# Shaping a minibinder for a phBC6A51-type homeodomain protein

The target, a homeodomain phBC6A51-type domain-containing protein from Eubacteriales (possibly a single domain of it): MTPKQERALAALISCPTARAAAKAAGLSESALRRYKKDPEFQAEYRKRCNELLEAACTKAKSALPPAIERLNAIVQDDTQQPREQIAAARAVCEYSLRLNEAVDIEQRLRALEERSRNEQ

The starting 68-residue minibinder: SKPSASEQIELLEFFFEELERFVTKLVTILRKIFDEAFDDDDGTSGVSEIQKEIKRMDRFETYVFKKL

Predicted structure:
């Protein structure tokens, strides 16, 4: 991409509207609109969207083990009331299954990305 | 000061529910981006919406683990 296109892309990422992005990049709205229809520009925009999503998924995955570990600590703590140990055990079982589902969602996102690329 | 086991369980269950909603919402936004292309006139971007959801979830995670 050209330096001008790179500035326009960065503005689109950082601004809440296309109008604000055009102003920040020093472009007319029609020039920005033309860039948004350019296949290389679209590909880079989608790439940045995918990078944000991958970072979000990585963040979510990194938070799950310590949360499950805290529940397991309650399960194993005999100073807690039995009903609380049972509640923690139930939560571990339920959300461990949901962790597997989260991985499948990530795989579906990659398939969606591949489908979009093939339909160009 | 220190939260009870019941409070920790409740907070962690809420956290897991919010993580699932977060992932589902991001998938929905991304599908819209891929299906609709860049056709918006006003250009409220799917990237801006993704960024807002990431920031919301990051703040919530920080809150949860500080309360624990």
């Amino acid at each position: 991409m050209t330096p001008k296109q790179e500035r326009a892309l960065a503005a689109l990422i950082s601004c809440p509207t296309a109008r604000a992005a055009a102003k920040a990049a020093g472009l007319s709205e029609s020039a920005l609109r033309r860039y948004k229809k350019d296949p290389e520009f679209q590909a880079e925009y989608r790439k940045r969207c995918n990078e944000l999503l991958e970072a979000a998924c990585t963040k979510a995955k990194s938070a799950l083990p310590p949360a499950i570990e805290r529940l397991n600590a309650i399960v194993q703590d005999d100073t807690q009331q039995p009903r609380e140990q049972i509640a923690a055990a139930r939560a571990v079982c339920e959300y461990s299954l949901r962790l597997n589902e989260a991985v499948d969602i990530e795989q579906r996102l990659r398939a969606l990305e591949e489908r979009s690329r093939n339909e160009q | 000061s220190k939260p009870s086991a019941s409070e920790q369980i409740e907070l962690l269950e809420f956290f897991f529910e919010e993580l699932e909603r977060f992932v589902t919402k991001l998938v929905t936004i991304l599908r819209k981006i891929f299906d609709e292309a860049f056709d918006d006139d006003d250009g409220t971007s799917g990237v801006s919406e993704i960024q807002k959801e990431i920031k919301r979830m990051d703040r919530f995670e920080t809150y949860v683990f500080k309360k624990l």

The site is mostly helical, mixing nonpolar target residues such as L53, A67 and L71 with charged ones such as K59, E84 and R98. The binder meets it with two helices joined by a loop. All structures and binding effects here are computed estimates that only experiments could confirm.

Each design is compared with the parent, the best design so far. Target residues are always marked as such; all others are the binder's.

## Design 1: E17D/D42G

Problem: Is the E17D/D42G variant predicted to retain less affinity than the parent?

Solution: No, about the same, so the parent stays. Though shorter, D17 on helix 1 keeps the hydrogen bond to target Y95 and the salt bridge to target R98. Loop position 42 only grazes the target either way.

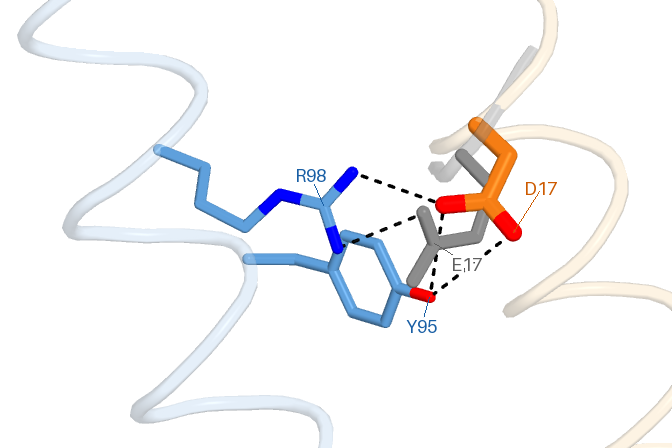
E17D beside target Y95 and R98, with the old side chain gray, the new one orange and target residues blue. These views use one predicted model apiece and draw its polar contacts as dashes; the text goes by what most predictions agree on, which may be fewer bonds.

## Design 2: E20Q/Q51N/I54L

Problem: Pick the word for the predicted binding of E20Q/Q51N/I54L: stronger or weaker?

Solution: Weaker. On helix 1, neutral Q20 offers target R98 a hydrogen bond in place of a salt bridge, a plausible cost. On helix 2, position 51 stays marginal and L54 still meets target A56.

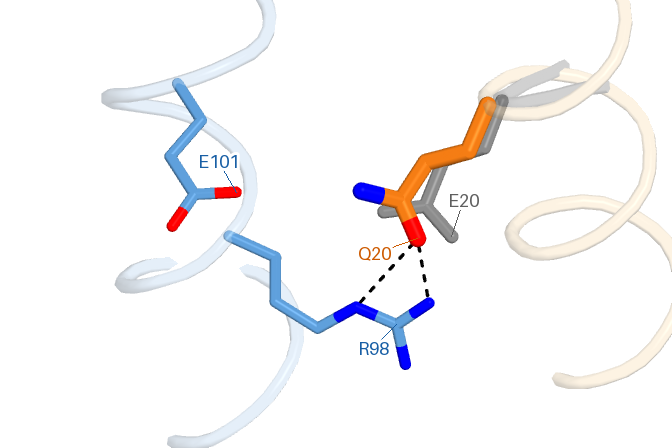
E20Q with target R98 and E101.

## Design 3: E13K/F15Y/F16L

Problem: In your opinion, does E13K/F15Y/F16L push predicted affinity up or down?

Solution: Up, and this becomes the parent. On helix 1, Y15 keeps its ring against target A63 and A67 and adds a hydrogen bond to the target A63 backbone. The smaller L16 gives up target L64, I68 and L71 but reaches target L99. K13 packs on target A91 and Y95 as E13 did. No single swap can claim the gain.

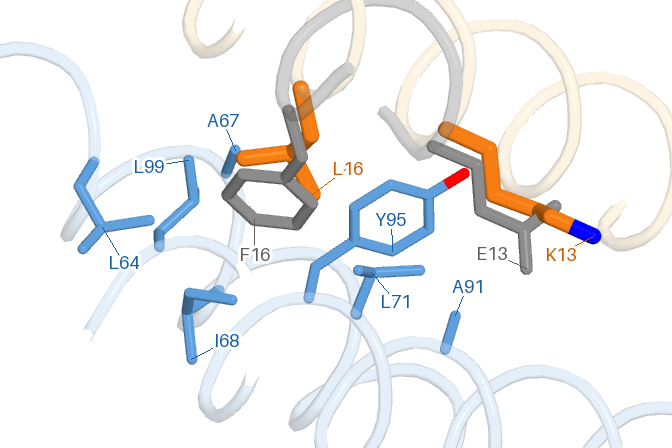
F16L and E13K with target L64, A67, A91, Y95 and L99.

## Design 4: L12M/E20R/G43A/L68R

Problem: Would L12M/E20R/G43A/L68R be a step backward in predicted binding?

Solution: Yes, a long one. R20 replaces the salt bridge to target R98 with a likely repulsion, and terminal R68 loses the packing on target R70. M12 keeps leucine's partners, while loop position 43 remains peripheral.

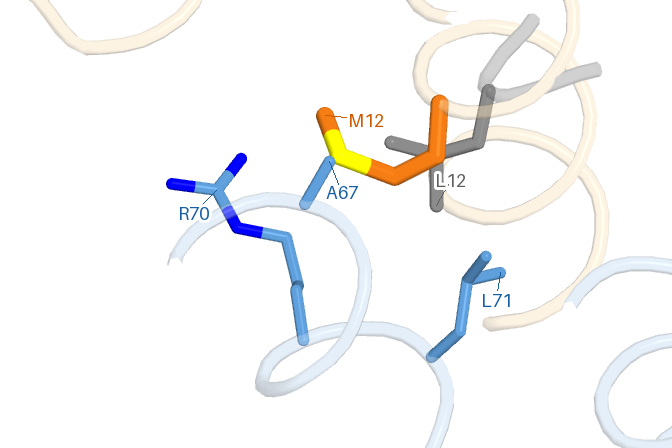
L12M with target A67, R70 and L71.

## Design 5: V23I/S45T

Problem: Is V23I/S45T expected to hold the target less tightly than the parent?

Solution: No, about equally, and the parent stays. On helix 1, the larger I23 keeps target A102 and trades target I105 for target A60 and V103. In the loop, T45 packs on target T17 but loses hydrogen bonds to the backbone of target L12 and P16. Gains and losses may cancel.

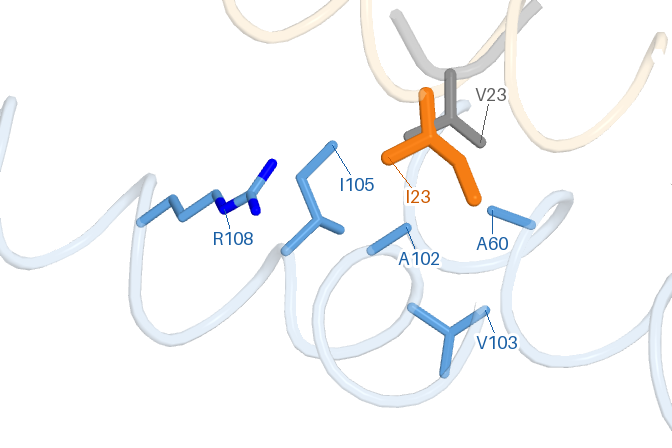
V23I with target A60, A102, V103 and I105.

## Design 6: I9L/E20V/L30I/I54W

Problem: Is the modelled binding of I9L/E20V/L30I/I54W stronger or weaker?

Solution: Much weaker. Along helix 1, L9 loses target L71, I74 and E84, V20 cannot form a salt bridge with target R98, and I30 loses target L109 and L112. Bulky W54 touches more of the target, apparently without compensating.

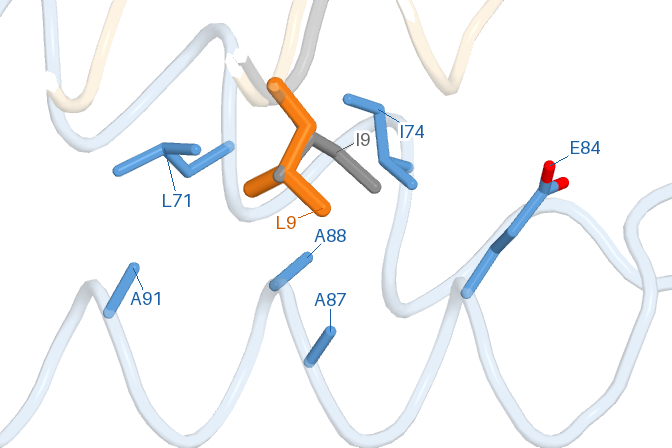
I9L with target L71, I74, E84, A87 and A88.

## Design 7: Y15F/L16P/F34N/A37D

Problem: Which way would you say Y15F/L16P/F34N/A37D moves predicted affinity?

Solution: Sharply down. F15 lacks the hydroxyl that bonds to target A63. P16 loses target A67 and L99, and proline, having no backbone NH, probably distorts helix 1. N34 gains a hydrogen bond to target S116, while loop position 37 still finds no lasting partner.

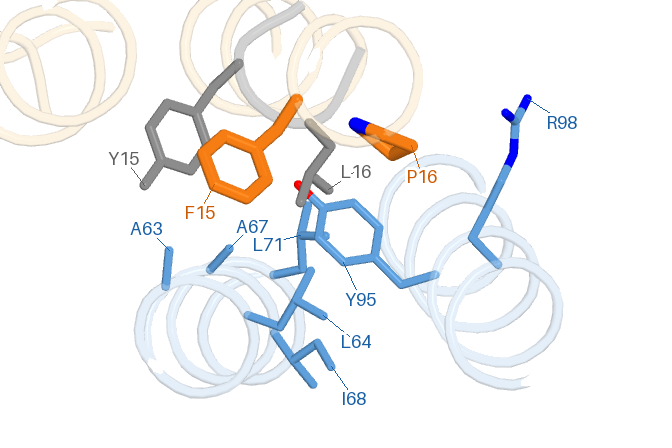
L16P and Y15F with target A63, A67, Y95 and R98.

## Design 8: A5L/Q8R/E17L

Problem: Would A5L/Q8R/E17L set predicted binding back?

Solution: Yes, severely. No reliable bound arrangement emerges, so only the parent offers clues. On helix 1, A5 nestles against target Q80 and E84, where leucine might crowd. Q8 hydrogen-bonds to target R70, which arginine could repel. L17 cannot supply glutamate's polar bonds to target Y95 and R98.

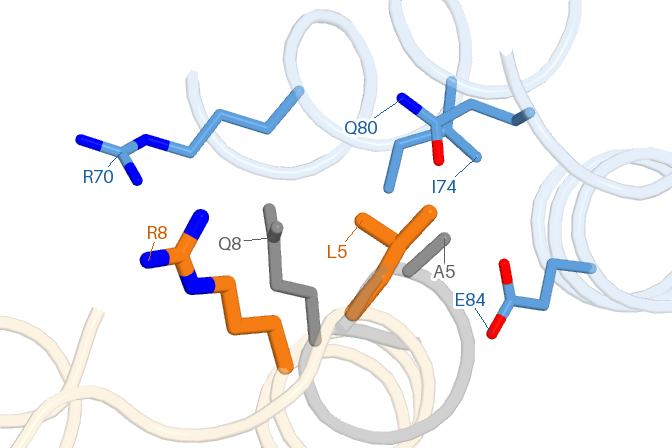
A5L and Q8R with target R70, I74, Q80 and E84.

## Design 9: L30K/G46L

Problem: Does the L30K/G46L variant retain less computed affinity than the parent?

Solution: No, it holds more and becomes the parent. Late in helix 1, lysine's carbon chain packs on target L53 and L109 as leucine did, while its charged tip pairs with target E113. On helix 2, where glycine hardly made contact, L46 packs on target C49 and its backbone bonds to target Y45. Either swap could contribute.

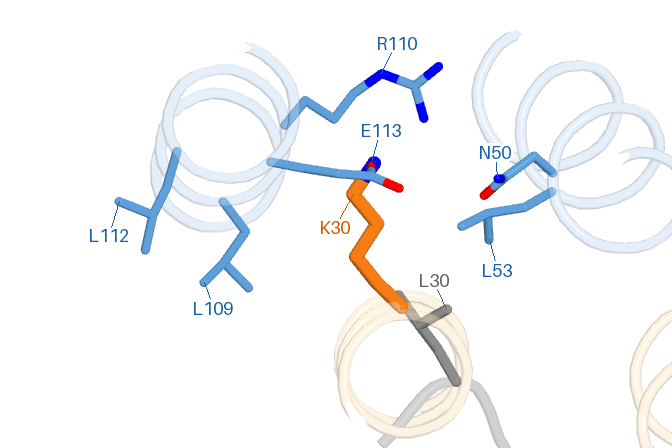
L30K with target L53, L109, L112 and E113.

## Design 10: I33L/M57F

Problem: Which word fits the predicted binding of I33L/M57F, stronger or weaker?

Solution: Neither; it is about equal, and the parent stays. On helix 1, L33 drops target N50 and L53 but gains a backbone hydrogen bond to target R46. On helix 2, F57 keeps target K59 and adds target A63. The exchange looks even.

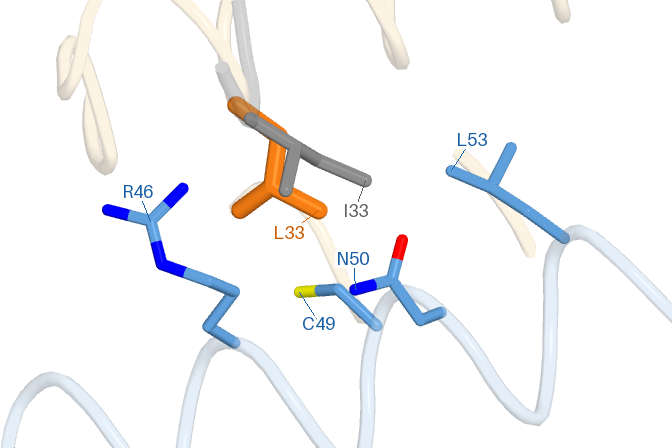
I33L with target R46, C49, N50 and L53.

## Design 11: V27I/G43A/I54E

Problem: What is your view: does V27I/G43A/I54E raise or lower predicted affinity?

Solution: It lowers it. In the loop, A43 loses glycine's backbone hydrogen bond to target A18, perhaps through reduced flexibility. E54 sets a charge against nonpolar target A56. On helix 1, I27 gains packing on target E106, but neighboring K30 loses target L109.

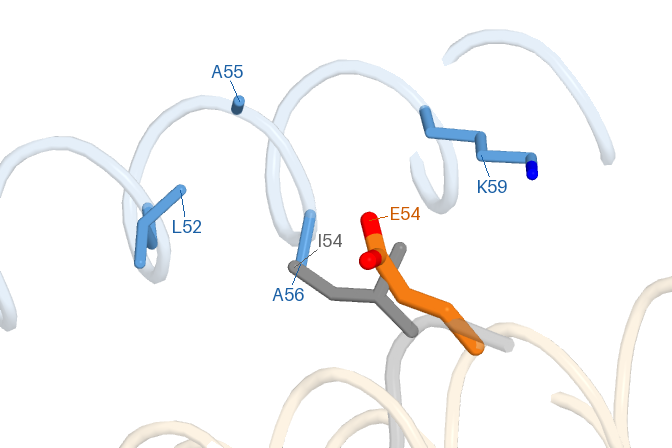
I54E with target L52, A55, A56 and K59.

## Design 12: K13A/L16I

Problem: Would K13A/L16I be a step backward for modelled binding?

Solution: Yes, a large one. Short A13 no longer reaches target A91. I16, branched nearer the backbone, trades target L99 for target L64, and Y15 loses its bond to target A63. Even modest shape changes may unsettle this stretch of helix 1.

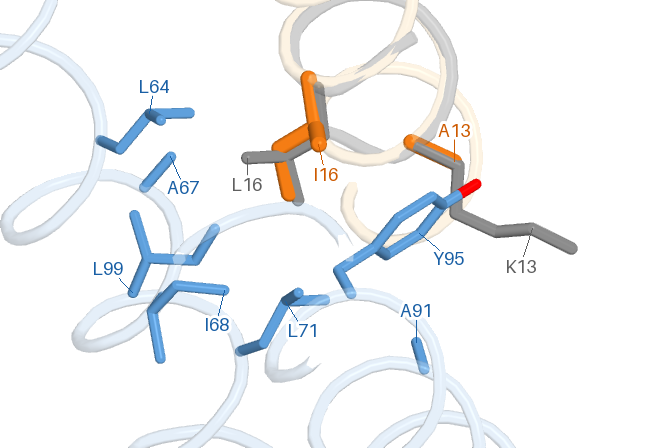
L16I and K13A with target L64, A67, A91, Y95 and L99.

## Design 13: Y15Q/I50R

Problem: Is Y15Q/I50R predicted to keep less affinity than the parent?

Solution: Yes, far less, and its placement on the target is uncertain. Q15 removes the ring that lies on target A63 and A67. On helix 2, R50 brings a charge where isoleucine packs on target C49 and L52. Both plausibly spoil nonpolar contacts.

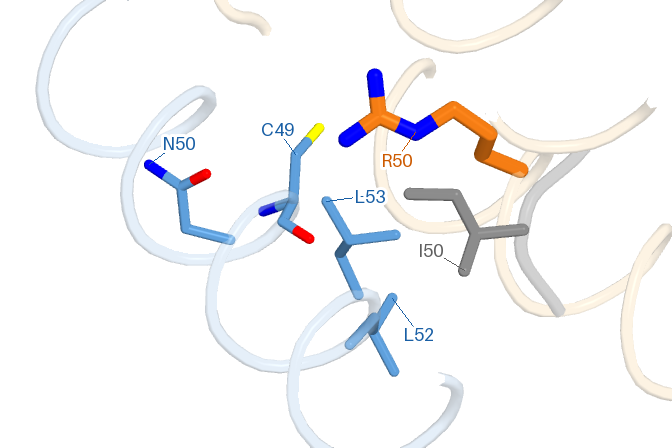
I50R, laid onto the parent's pose, with target C49, N50, L52 and L53.

## Design 14: E17D/L19Q/E20T/L68Y

Problem: Choose a word for the expected binding of E17D/L19Q/E20T/L68Y: stronger or weaker?

Solution: Weaker, by a wide margin. Polar Q19 loses target A60 and L99, and T20 gives up the salt bridge to target R98, although D17 forms one. Terminal Y68 exchanges packing on target R70 for a backbone hydrogen bond. Since E17D is tolerated in design 1, suspicion falls on the other swaps.

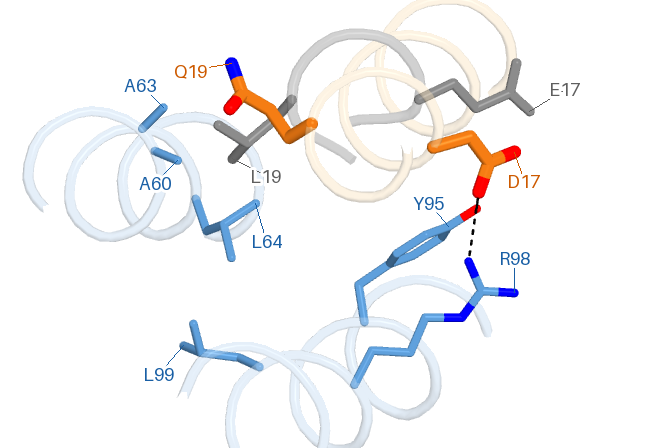
L19Q and E17D with target A60, L64, Y95, R98 and L99.

## Design 15: I9N/I54D/M57E

Problem: Would you expect I9N/I54D/M57E to push computed affinity up or down?

Solution: Down. N9 hydrogen-bonds to target E84 but abandons target L71, I74 and A87. D54 leaves target A56 for a salt bridge with target K59, and E57 loses methionine's packing on that lysine. The new polar bonds seem not to repay the lost packing.

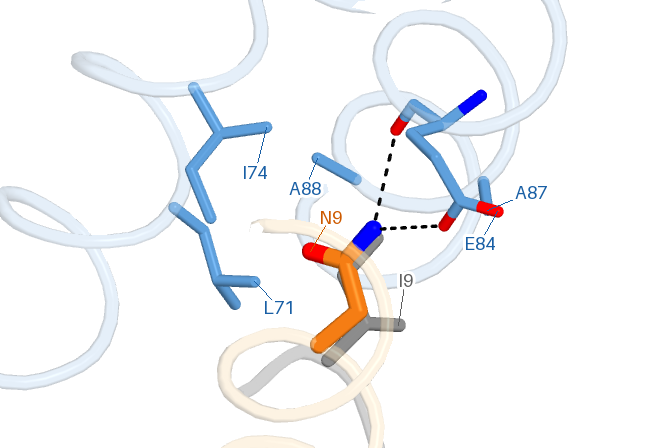
I9N with target L71, I74, E84, A87 and A88.

## Design 16: D39A/K55A/D58S

Problem: Would D39A/K55A/D58S cost the binder ground in predicted affinity?

Solution: No, it is more like standing still, and the parent stays. Loop residue A39 loses a salt bridge to target K36. On helix 2, S58 turns one with target K59 into a hydrogen bond, and position 55 stays out of contact. These bridges may matter little, or new packing by V27, A37 and F38 may compensate.

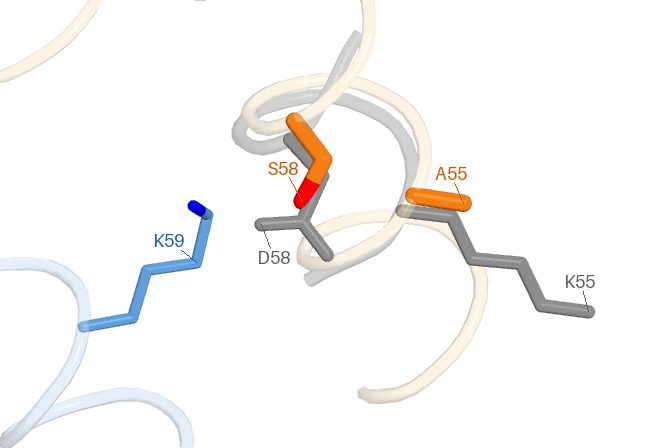
D58S and K55A with target K59.

## Design 17: L12Y/L16Y

Problem: Does the L12Y/L16Y variant retain less modelled affinity than the parent?

Solution: Yes, much less. Y12 keeps leucine's contacts and adds a hydrogen bond to target R70. Y16 bonds to the backbone of target L64 and I68 but loses target L99. Nearby, Y15 and L19 lose contacts with target A63, suggesting that the two rings shift helix 1.

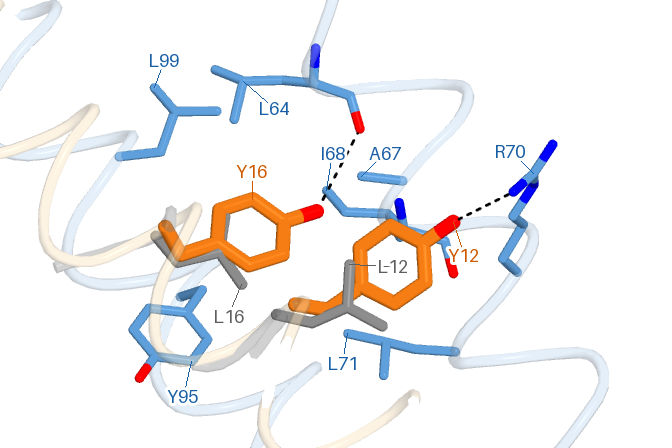
L16Y and L12Y with target L64, A67, I68, R70 and L99.

## Design 18: F34I/A37P/V47A/S48A

Problem: Is the predicted binding of F34I/A37P/V47A/S48A stronger or weaker?

Solution: Stronger, making this the parent. At the end of helix 1, I34 packs on target L112 and E113 and its backbone bonds to target R46, whereas phenylalanine only brushed the surface. Previously idle loop position 37 now packs on target Y45 and R46, and proline may stiffen the turn. On helix 2, A47 keeps target I13 and Y45 but loses target L52, while A48 still meets target P16. The swaps share the credit.

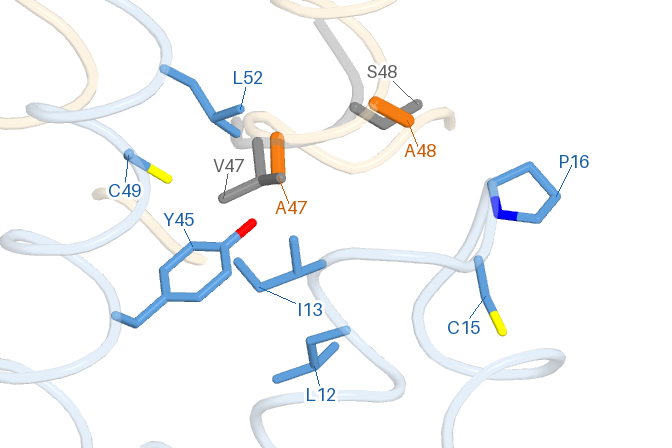
V47A and S48A with target I13, P16, Y45 and L52.

## Design 19: A5V/K30R

Problem: How would you judge A5V/K30R: predicted affinity up or down?

Solution: Neither direction, it seems, so the parent stays. V5 adds packing on target I74. R30 still lies on target L53 and L109 and trades the salt bridge to target E113 for bridges to target E54 and E106. Its closeness to positive target R110 may offset any gain.

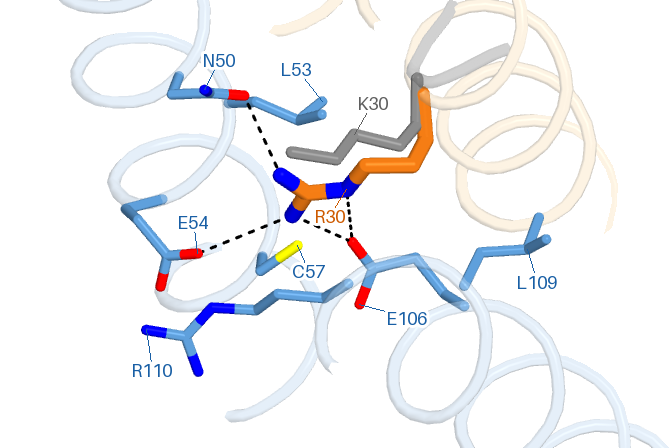
K30R with target L53, E54, E106, L109 and R110.

## The resulting binder

The best is design 18, carrying E13K/F15Y/F16L, L30K/G46L and F34I/A37P/V47A/S48A. It is predicted to bind far better than the start, with a confidently modelled interface.

Its sequence: SKPSASEQIELLKFYLEELERFVTKLVTIKRKIIDEPFDDDDGTSLAAEIQKEIKRMDRFETYVFKKL

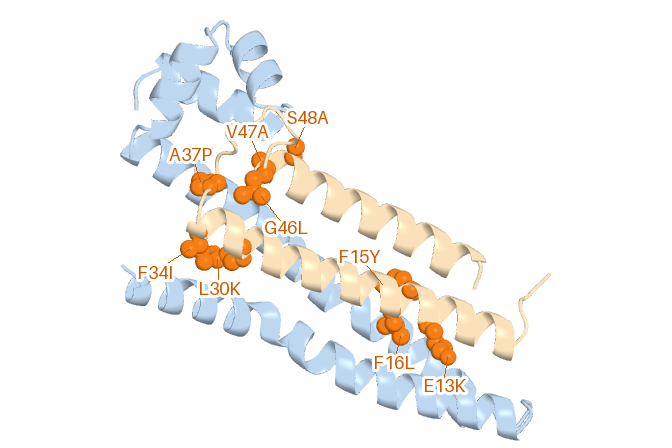
The final complex, with the target pale blue, the binder pale orange and side chains that differ from the start as orange spheres.

## What this target wants

Because swaps come in groups, lessons about single positions are inferences. The predictions favor a closely fitted nonpolar face on helix 1: isoleucine at 9 and leucines at 12, 16 and 19, covering the target from A60 to L99. They favor tyrosine at 15 for packing plus a hydrogen bond to target A63, and lysine at 13 reaching target A91.

Charges do well beside opposite partners: either acid at 17 and glutamate at 20 for target R98, and lysine or arginine at 30, crossing target L53 and L109 toward the target's glutamates. Around the loop, the models favor I34, P37, L46 and alanines at 47 and 48, with isoleucines at 50 and 54 continuing the nonpolar contact.

The predictions argue against losing the acid at 20, putting proline, isoleucine or tyrosine at 16, and placing polar side chains at 9, 19, 50 or 54. Extra hydrogen bonds seldom appear to make up for disturbed packing.